User: What is the target?

Reply: A universal stress protein from Deltaproteobacteria bacterium HGW-Deltaproteobacteria-2.

User: The target sequence: MFAPKNILVPTDFSKYADAALKIAVDMAVTYDANIYLLHAVDNTISRKSLDYGIRYEEIKQIEENSISSSAERLKKQAAAIIKSDKVKVVFDTKLGDPSEIILKEQKAKKVDLIVIASHGKSGIVRYLMGSVATKVAKSAKCPVMVVKI

The starting nanobody, numbered sequentially: QVQLQESGGGLVQTGGSLRLSCKASGRTFGIIYVAWSRQAPGKQREFVASINLIDGFKYYSGSVKGRFTVSRDNAKETVYLQMNDLKPEDSAVYYCAALAMEDDDDDDEIYSYWGRGTQVTVSS

Here is the predicted structure of the unmutated complex.
């Protein structure tokens, strides 16, 4: 019987990520599971800015601001979507490549289900599945549910 | 496949203002980040300001913070640099650059594109 107890929900705060969290909440209520709500702050854009003459110290400041902003946004997203007192939510922010961060967290938190959106905030990868969701689905060591809207 | 065109440069007196425009054409929907850099003769290119088009986050170098403002107009596919309280040290060729994701199905590769530059000259 499949009964997940540790559900990982990556988010980029898009409407797609909201849909994934809503499904995960329903499952968490049903199975009395914990939700790990994770924001992976992608630093690829900021790192490429070195080519434009930005200094490394300025890159670090940008990354720190992104991390600080993430904690507030995670709490706001959860408050808007999670209405049940039965659901325990653990927030986390990690800096790095989203797919790598998600896969590391899956192992570290003994995650037995990943619930992830089919598309990210940018909407640029809109063919079948976003590149993060694709990489996670290929490499995760647990079931992955891809939520479409 | 993205082309960038700067405009709005010119000659201005110390204390004056200019607004630079960076208009994008081609496959512009993939643009995720725009930066302004500048280069004076005999000097290295230096970062001026940027805007992340995904989340709207703006960043300014210390030398222009408080005087320059970056903004965007999505309807016109244009990013602006409003330059106030201009100083002779601001004289340079100003370039816009963009990071864009391509519509290829491989790994969301990010490509960099540069404009040709627009001259800003601030007279004493």
């Amino acid at each position: 019987m499949f009964a997940p107890k540790n559900i990982l929900v990556p988010t980029d705060f898009s409407k797609y990520a909201d849909a994934a969290l809503k499904i995960a909440v329903d499952m968490a209520v049903t199975y009395d599971a914990n939700i790990y709500l994770l924001h992976a702050v992608d630093n690829t854009i900021s790192r490429k800015s070195l080519d434009y003459g930005i200094r490394y110290e300025e890159i670090k400041q940008i990354e720190e601001n992104s991390i600080s902003s993430s904690a507030e946004r995670l709490k706001k997203q959860a408050a808007a979507i999670i209405k049940s007192d039965k659901v325990k939510v653990v927030f986390d922010t990690k800096l790095g490549d989203p797919s790598e961060i998600i896969l590391k967290e899956q192992k570290a938190k003994k995650v037995d289900l990943i619930v992830i959106a089919s598309h990210g905030k940018s909407g640029i990868v809109r063919y079948l599945m976003g590149s993060v969701a694709t990489k996670v689905a290929k490499s995760a060591k647990c079931p992955v549910m891809v939520v479409k809207i | 496949q993205v082309q960038l065109q700067e405009s709005g440069g010119g000659l201005v007196q110390t204390g004056g203002s200019l607004r630079l425009s960076c208009k994008a054409s081609g496959r512009t929907f993939g643009i995720i980040y725009v930066a302004w850099s500048r280069q004076a003769p005999g000097k290295q290119r230096e970062f001026v300001a940027s805007i992340n088009l995904i989340d709207g986050f703006k960043y300014y170098s210390g030398s222009v913070k408080g005087r320059f403002t970056v903004s965007r107009d999505n309807a016109k596919e244009t990013v602006y640099l409003q330059m106030n309280d201009l100083k002779p040290e601001d004289s340079a060729v100003y370039y816009c650059a963009a990071l864009a994701m391509e519509d290829d199905d491989d790994d969301d590769e990010i490509y960099s594109y540069w404009g040709r530059g627009t001259q800003v000259t601030v007279s004493s």

Where is the site?

Reply: It spans a largely helical stretch from the target's Thr44 to Arg73, strand residues His39 and Val41, and loops including the one around Ser122. The starting nanobody has no reliable pose. All structures and binding effects here are computed and untested by experiment.

User: What would you anticipate from G30R, Y33V, A35V and M101L in the binder?

Reply: A predicted decline. Neither this CDR1 and CDR3 mutant nor the baseline docks convincingly, so contacts cannot explain it.

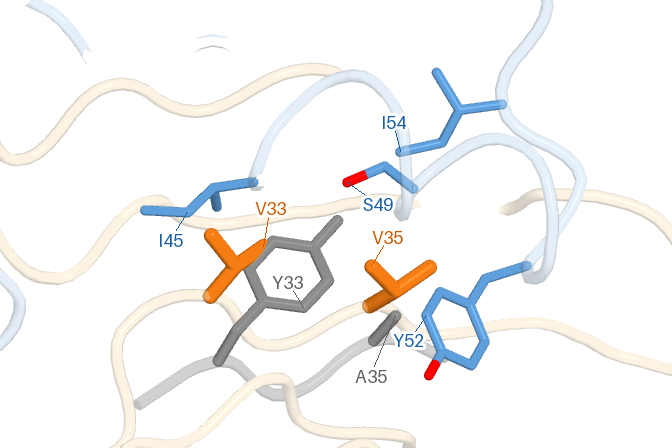
Y33V and A35V near target Ile45, Ser49 and Tyr52, with old side chains gray, new ones orange and target residues blue. In every panel, a dashed line is a polar contact in that particular model; only those that persist from model to model count as bonds in the text.

User: Should Y33T, I54L and D104T go into affinity maturation?

Reply: No, they seem to undermine predicted binding. With one change in each CDR, the binder still has no dependable pose.

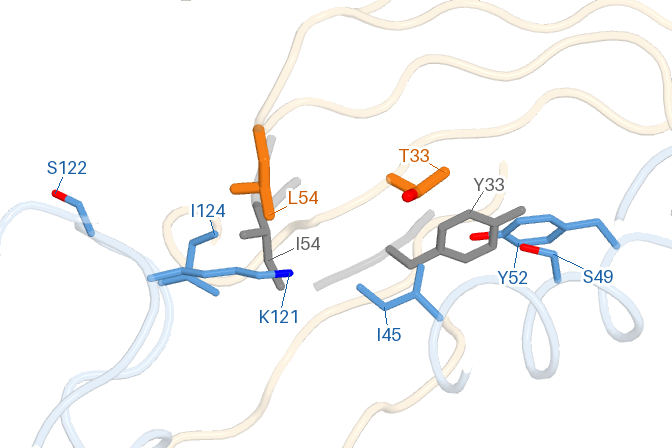
I54L and Y33T near target Ile45, Tyr52 and Lys121.

User: Would it bind better or worse after F29Y, Y59N and L99I?

Reply: Worse, the predictions suggest. These also span all three CDRs, and the placement remains too uncertain to say why.

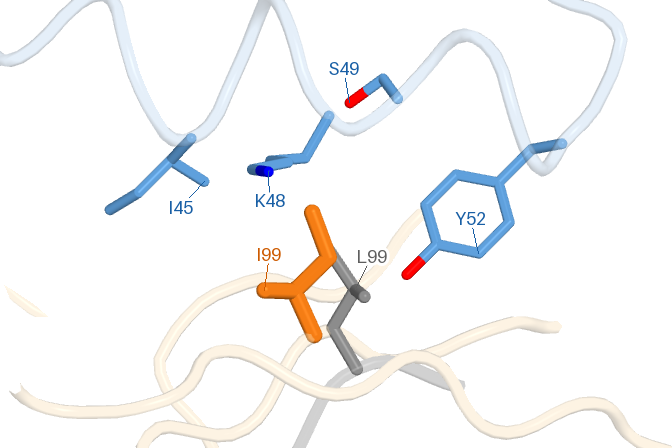
L99I near target Ile45, Lys48 and Tyr52.

User: Are Y33Q, I54F, F57V and L99Y favourable or unfavourable?

Reply: Unfavourable, as modelled. Rearranging the aromatics across the CDRs yields no credible interface.

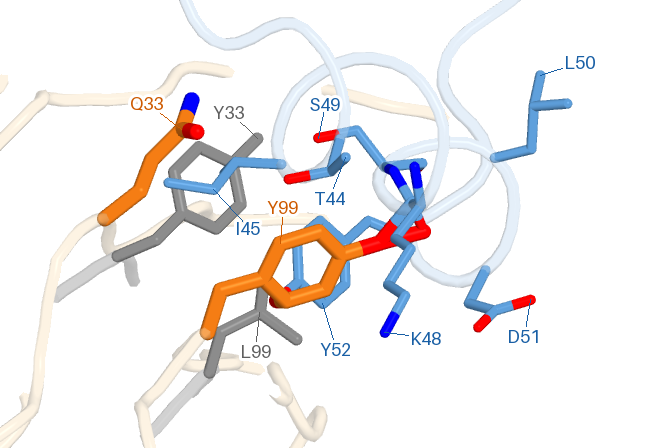
L99Y and Y33Q near target Ile45, Lys48 and Tyr52.

User: Do I54S, Y59N and M101Y make it bind better?

Reply: No, predicted binding drops. These CDR2 and CDR3 mutations leave the pose unresolved too.

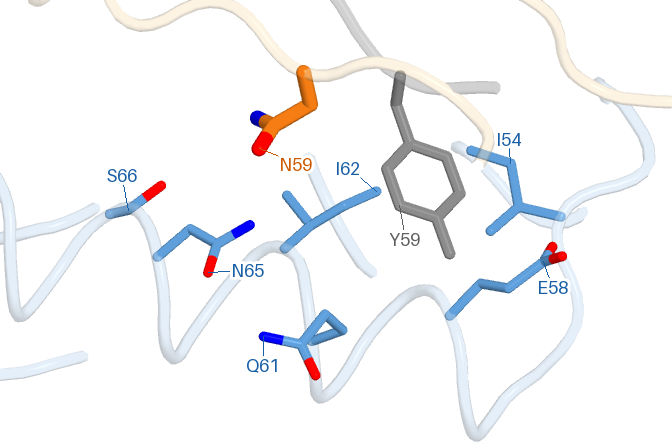
Y59N near target Glu58, Ile62 and Asn65.

User: What do you expect from M101V, D103L and D108Y?

Reply: Essentially no predicted change, although CDR3 now has definable contacts. Binder Val101 rests on target Ile124, Leu103 on target Tyr127, and Tyr108 on target Tyr127 and Leu128. This hydrophobic patch brings no clear gain, so the starting design remains the baseline.

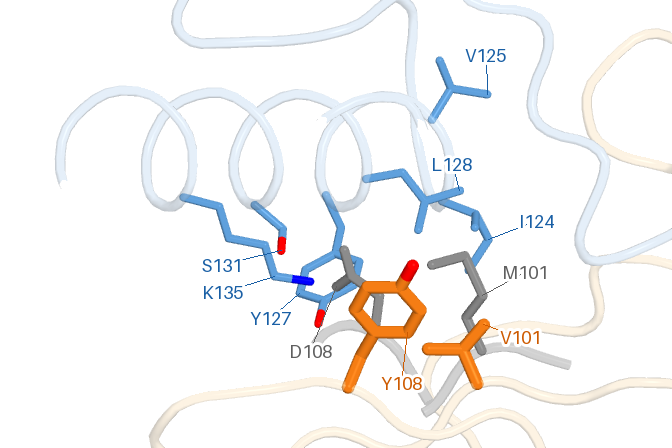
D108Y and M101V near target Ile124, Tyr127 and Leu128.

User: Are F57V, M101Y and D108N worth keeping?

Reply: Yes, they boost predicted binding and make the new baseline. The binder now has a pose: its CDR2 Val57 packs against target Asn65 and Ser66, while in CDR3, Asn108 meets target Ser131 and Tyr101 grazes target Asp42 and Arg126. Removing a charge from the very acidic CDR3 may help, but no mutation is isolated. F57V and M101Y each appeared earlier in poorer combinations.

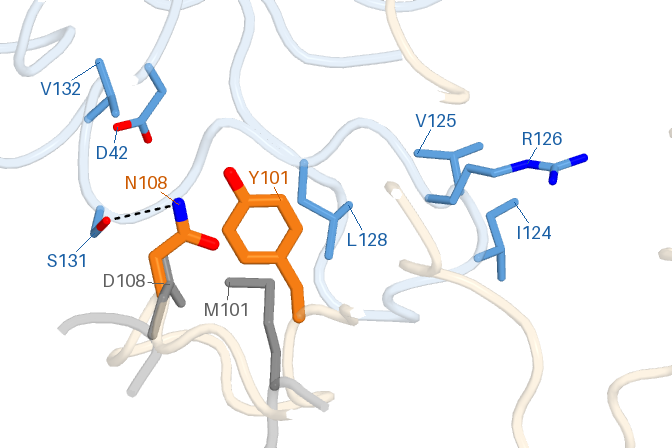
D108N and M101Y near target Asp42, Arg126 and Ser131.

User: Better or worse with G30P, I31G, L53I and D105R?

Reply: Far worse in the predictions, and the pose is lost. Binder Gly30 only brushed target Arg126, and the other three had no stable contact. Proline and glycine might disturb the shape of CDR1, but the contacts offer no explanation.

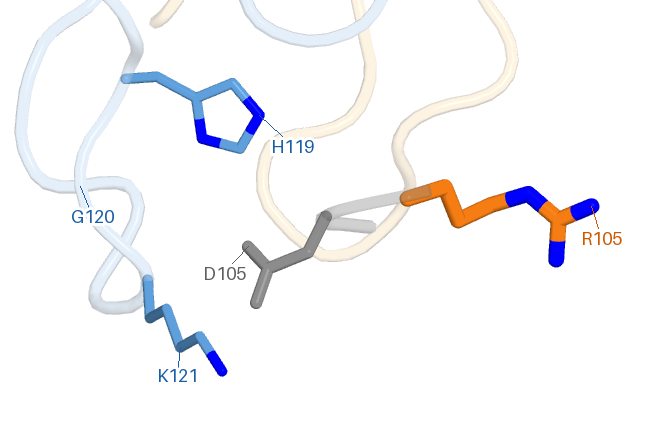
D105R, laid onto the baseline's pose, near target His119, Gly120 and Lys121.

User: Is D103K favourable or unfavourable?

Reply: Neither; it looks neutral in the model. This CDR3 position makes no lasting contact with either charge, which probably explains the tolerance. The baseline keeps Asp103.

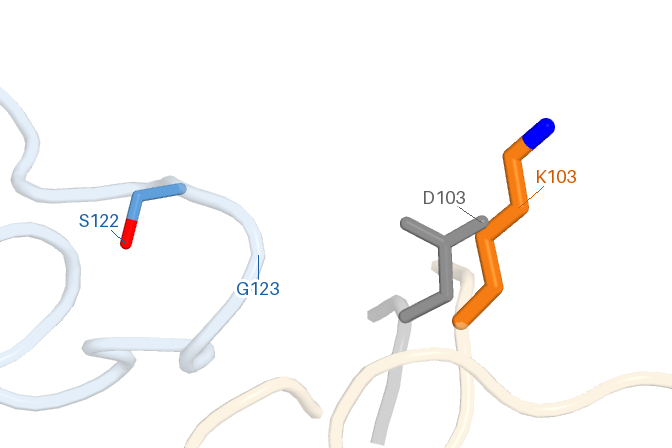
D103K near target Ser122 and Gly123.

User: Do G30T, S50Q, Y59I and L99V improve binding?

Reply: No, predicted binding falls sharply and the binder no longer docks reliably. Its Leu99 sat against target Ile45, Lys48 and Tyr52, and its Tyr59 against target Glu58, Gln61 and Ile62, while the other two positions made only glancing contact. Valine may be too short for leucine's place, though the four effects cannot be separated.

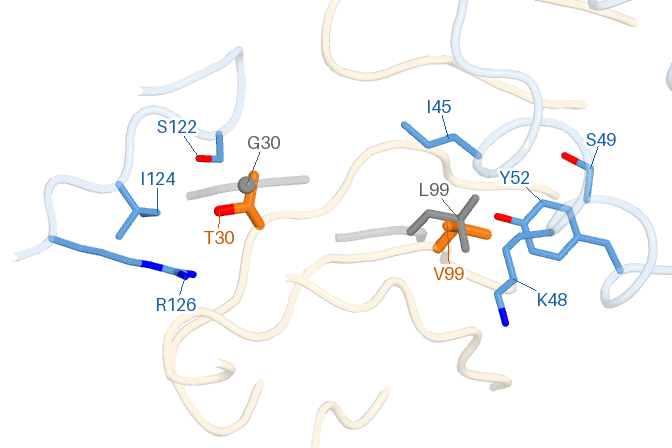
L99V and G30T near target Ile45, Lys48, Tyr52 and Arg126.

User: What would you anticipate from V57I, A98N, N108F and I110V?

Reply: A large predicted decline, with no trustworthy pose. Binder Ile110 packed on target Thr44 and Lys48, with a backbone hydrogen bond to the latter. The other three mutations add bulk beside target Asn65, Tyr52 and Ser131, so crowding and lost packing are both plausible.

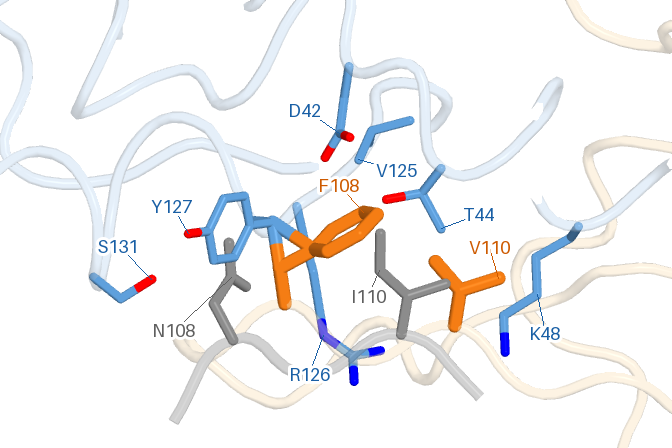
N108F and I110V near target Thr44, Lys48 and Ser131.

User: Should D55E go into the next round?

Reply: Yes, it raises predicted binding and joins the baseline. In CDR2, Asp55 hydrogen-bonded to target Ser66 and, through backbone, to target Arg73. Glu55 instead hydrogen-bonds to target His39, packs against His39, Val41 and Ser66, and makes a backbone hydrogen bond to Ser69. The extra methylene probably lets the same charge reach the strand. The pose also shifts, and binder Phe29 gains packing on target Ser122.

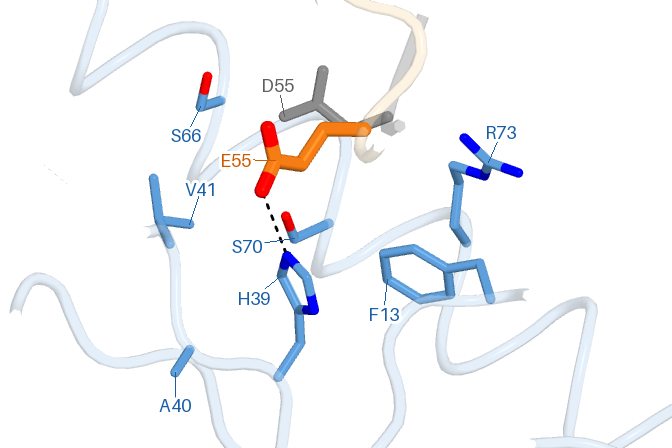
D55E near target His39, Val41, Ser66 and Arg73.

User: Would it bind better or worse after F29W, L53I and Y59L?

Reply: Worse, by prediction. Binder Phe29 lay against target Ser122 and Gly123, whereas tryptophan only skims Ile124 to Arg126, perhaps being too large there. Binder Leu59 keeps target Ile62 but trades Glu58 for Ile54, and binder Ile53 just reaches target Arg126. New CDR3 hydrogen bonds to target Asp42 and Lys135 do not make up the difference.

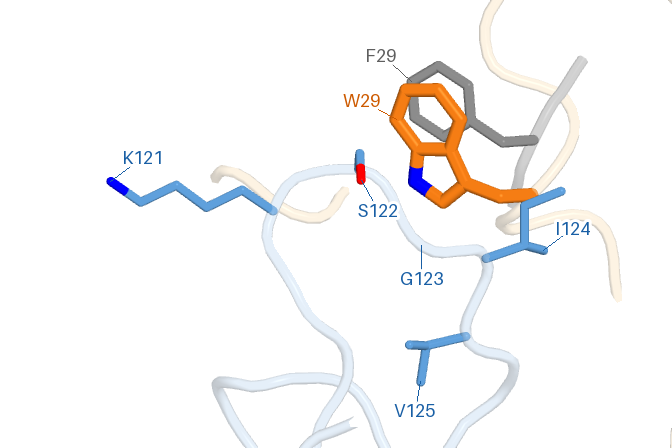
F29W near target Ser122, Gly123 and Ile124.

User: Are Y33L, S50Q, G56I and Y59N favourable or unfavourable?

Reply: Favourable in the predictions, so this mutant becomes the baseline. In CDR2, Gln50 hydrogen-bonds to target Ser49, where the shorter serine had no steady contact. Binder Ile56 packs on target Arg73, which glycine hardly touched, and makes a backbone hydrogen bond to target Ser69. Binder Asn59 gives up target Glu58, keeps Ile62 and hydrogen-bonds to Asn65.

There are costs. In CDR1, Leu33 retains target Tyr52 but loses Ile45 and Ser49. Binder Val57 leaves target Ser66, and binder Ser112 loses its hydrogen bond to target Tyr52. The new polar pairings may outweigh these losses, but S50Q and Y59N also appeared in poorer mutants, so the credit belongs to the combination.

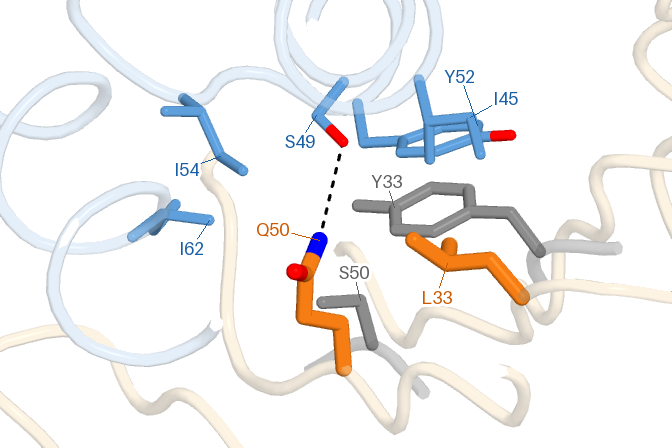
Y33L and S50Q near target Ile45, Ser49 and Tyr52.

User: Do G30R, N52S and L99R make it bind better?

Reply: No, it is predicted to bind far worse, and the pose moves. Binder Arg99 keeps target Ile45 and Lys48 but loses Tyr52, and a positive charge probably sits poorly beside that lysine. The binder's positions 30 and 52 lose their faint contacts. Its Phe29 and Ile110 come off target Ser122 and Lys48, and its Ser37 trades a hydrogen bond to target Tyr52 for packing. New packing by binder Leu33 and Phe47 does not compensate.

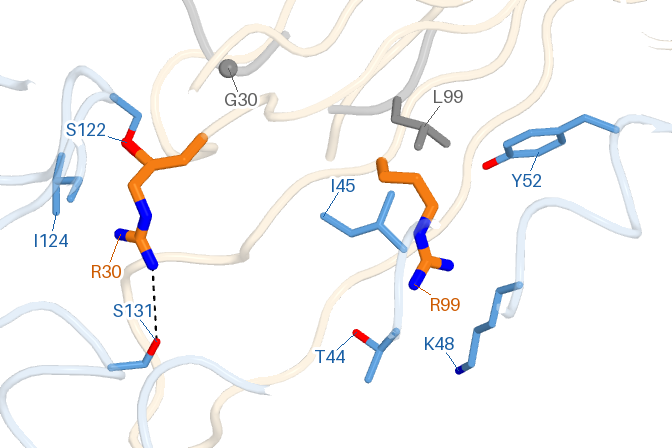
L99R and G30R near target Ile45, Lys48, Tyr52 and Ser122.

User: Which design comes out best?

Reply: The baseline carrying Y33L, S50Q, D55E, G56I, F57V, Y59N, M101Y and D108N. It has a confidently modelled interface and far better predicted binding than the start.

Its sequence: QVQLQESGGGLVQTGGSLRLSCKASGRTFGIILVAWSRQAPGKQREFVAQINLIEIVKNYSGSVKGRFTVSRDNAKETVYLQMNDLKPEDSAVYYCAALAYEDDDDDNEIYSYWGRGTQVTVSS

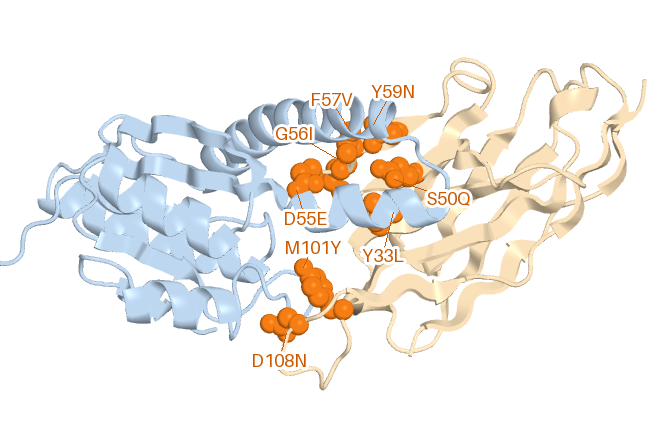
The final complex, with the target pale blue, the binder pale orange and side chains that differ from the start as orange spheres.

User: What does this target want from a binder?

Reply: The predictions favour a mostly hydrophobic cradle for target Tyr52, formed by binder Leu33, Ala35, Ala97, Leu99 and Trp114. Framework Ser37, Arg45 and Phe47 add hydrogen bonds to the target backbone at Asp51 and Tyr52, while binder Leu99 and Ile110 cover target Lys48.

In CDR2, they favour polar groups with the right reach: Glu55 for target His39, the only gain traced to a single mutation, Gln50 for target Ser49, and Asn59 for target Asn65. Aliphatic Ile56 and Val57 pack alongside, and binder Phe29 and Tyr101 rest on target Ser122.

They argue against replacing binder Leu99 or Gly30, enlarging Phe29 or shortening Ile110, although each of these was tried only alongside other mutations.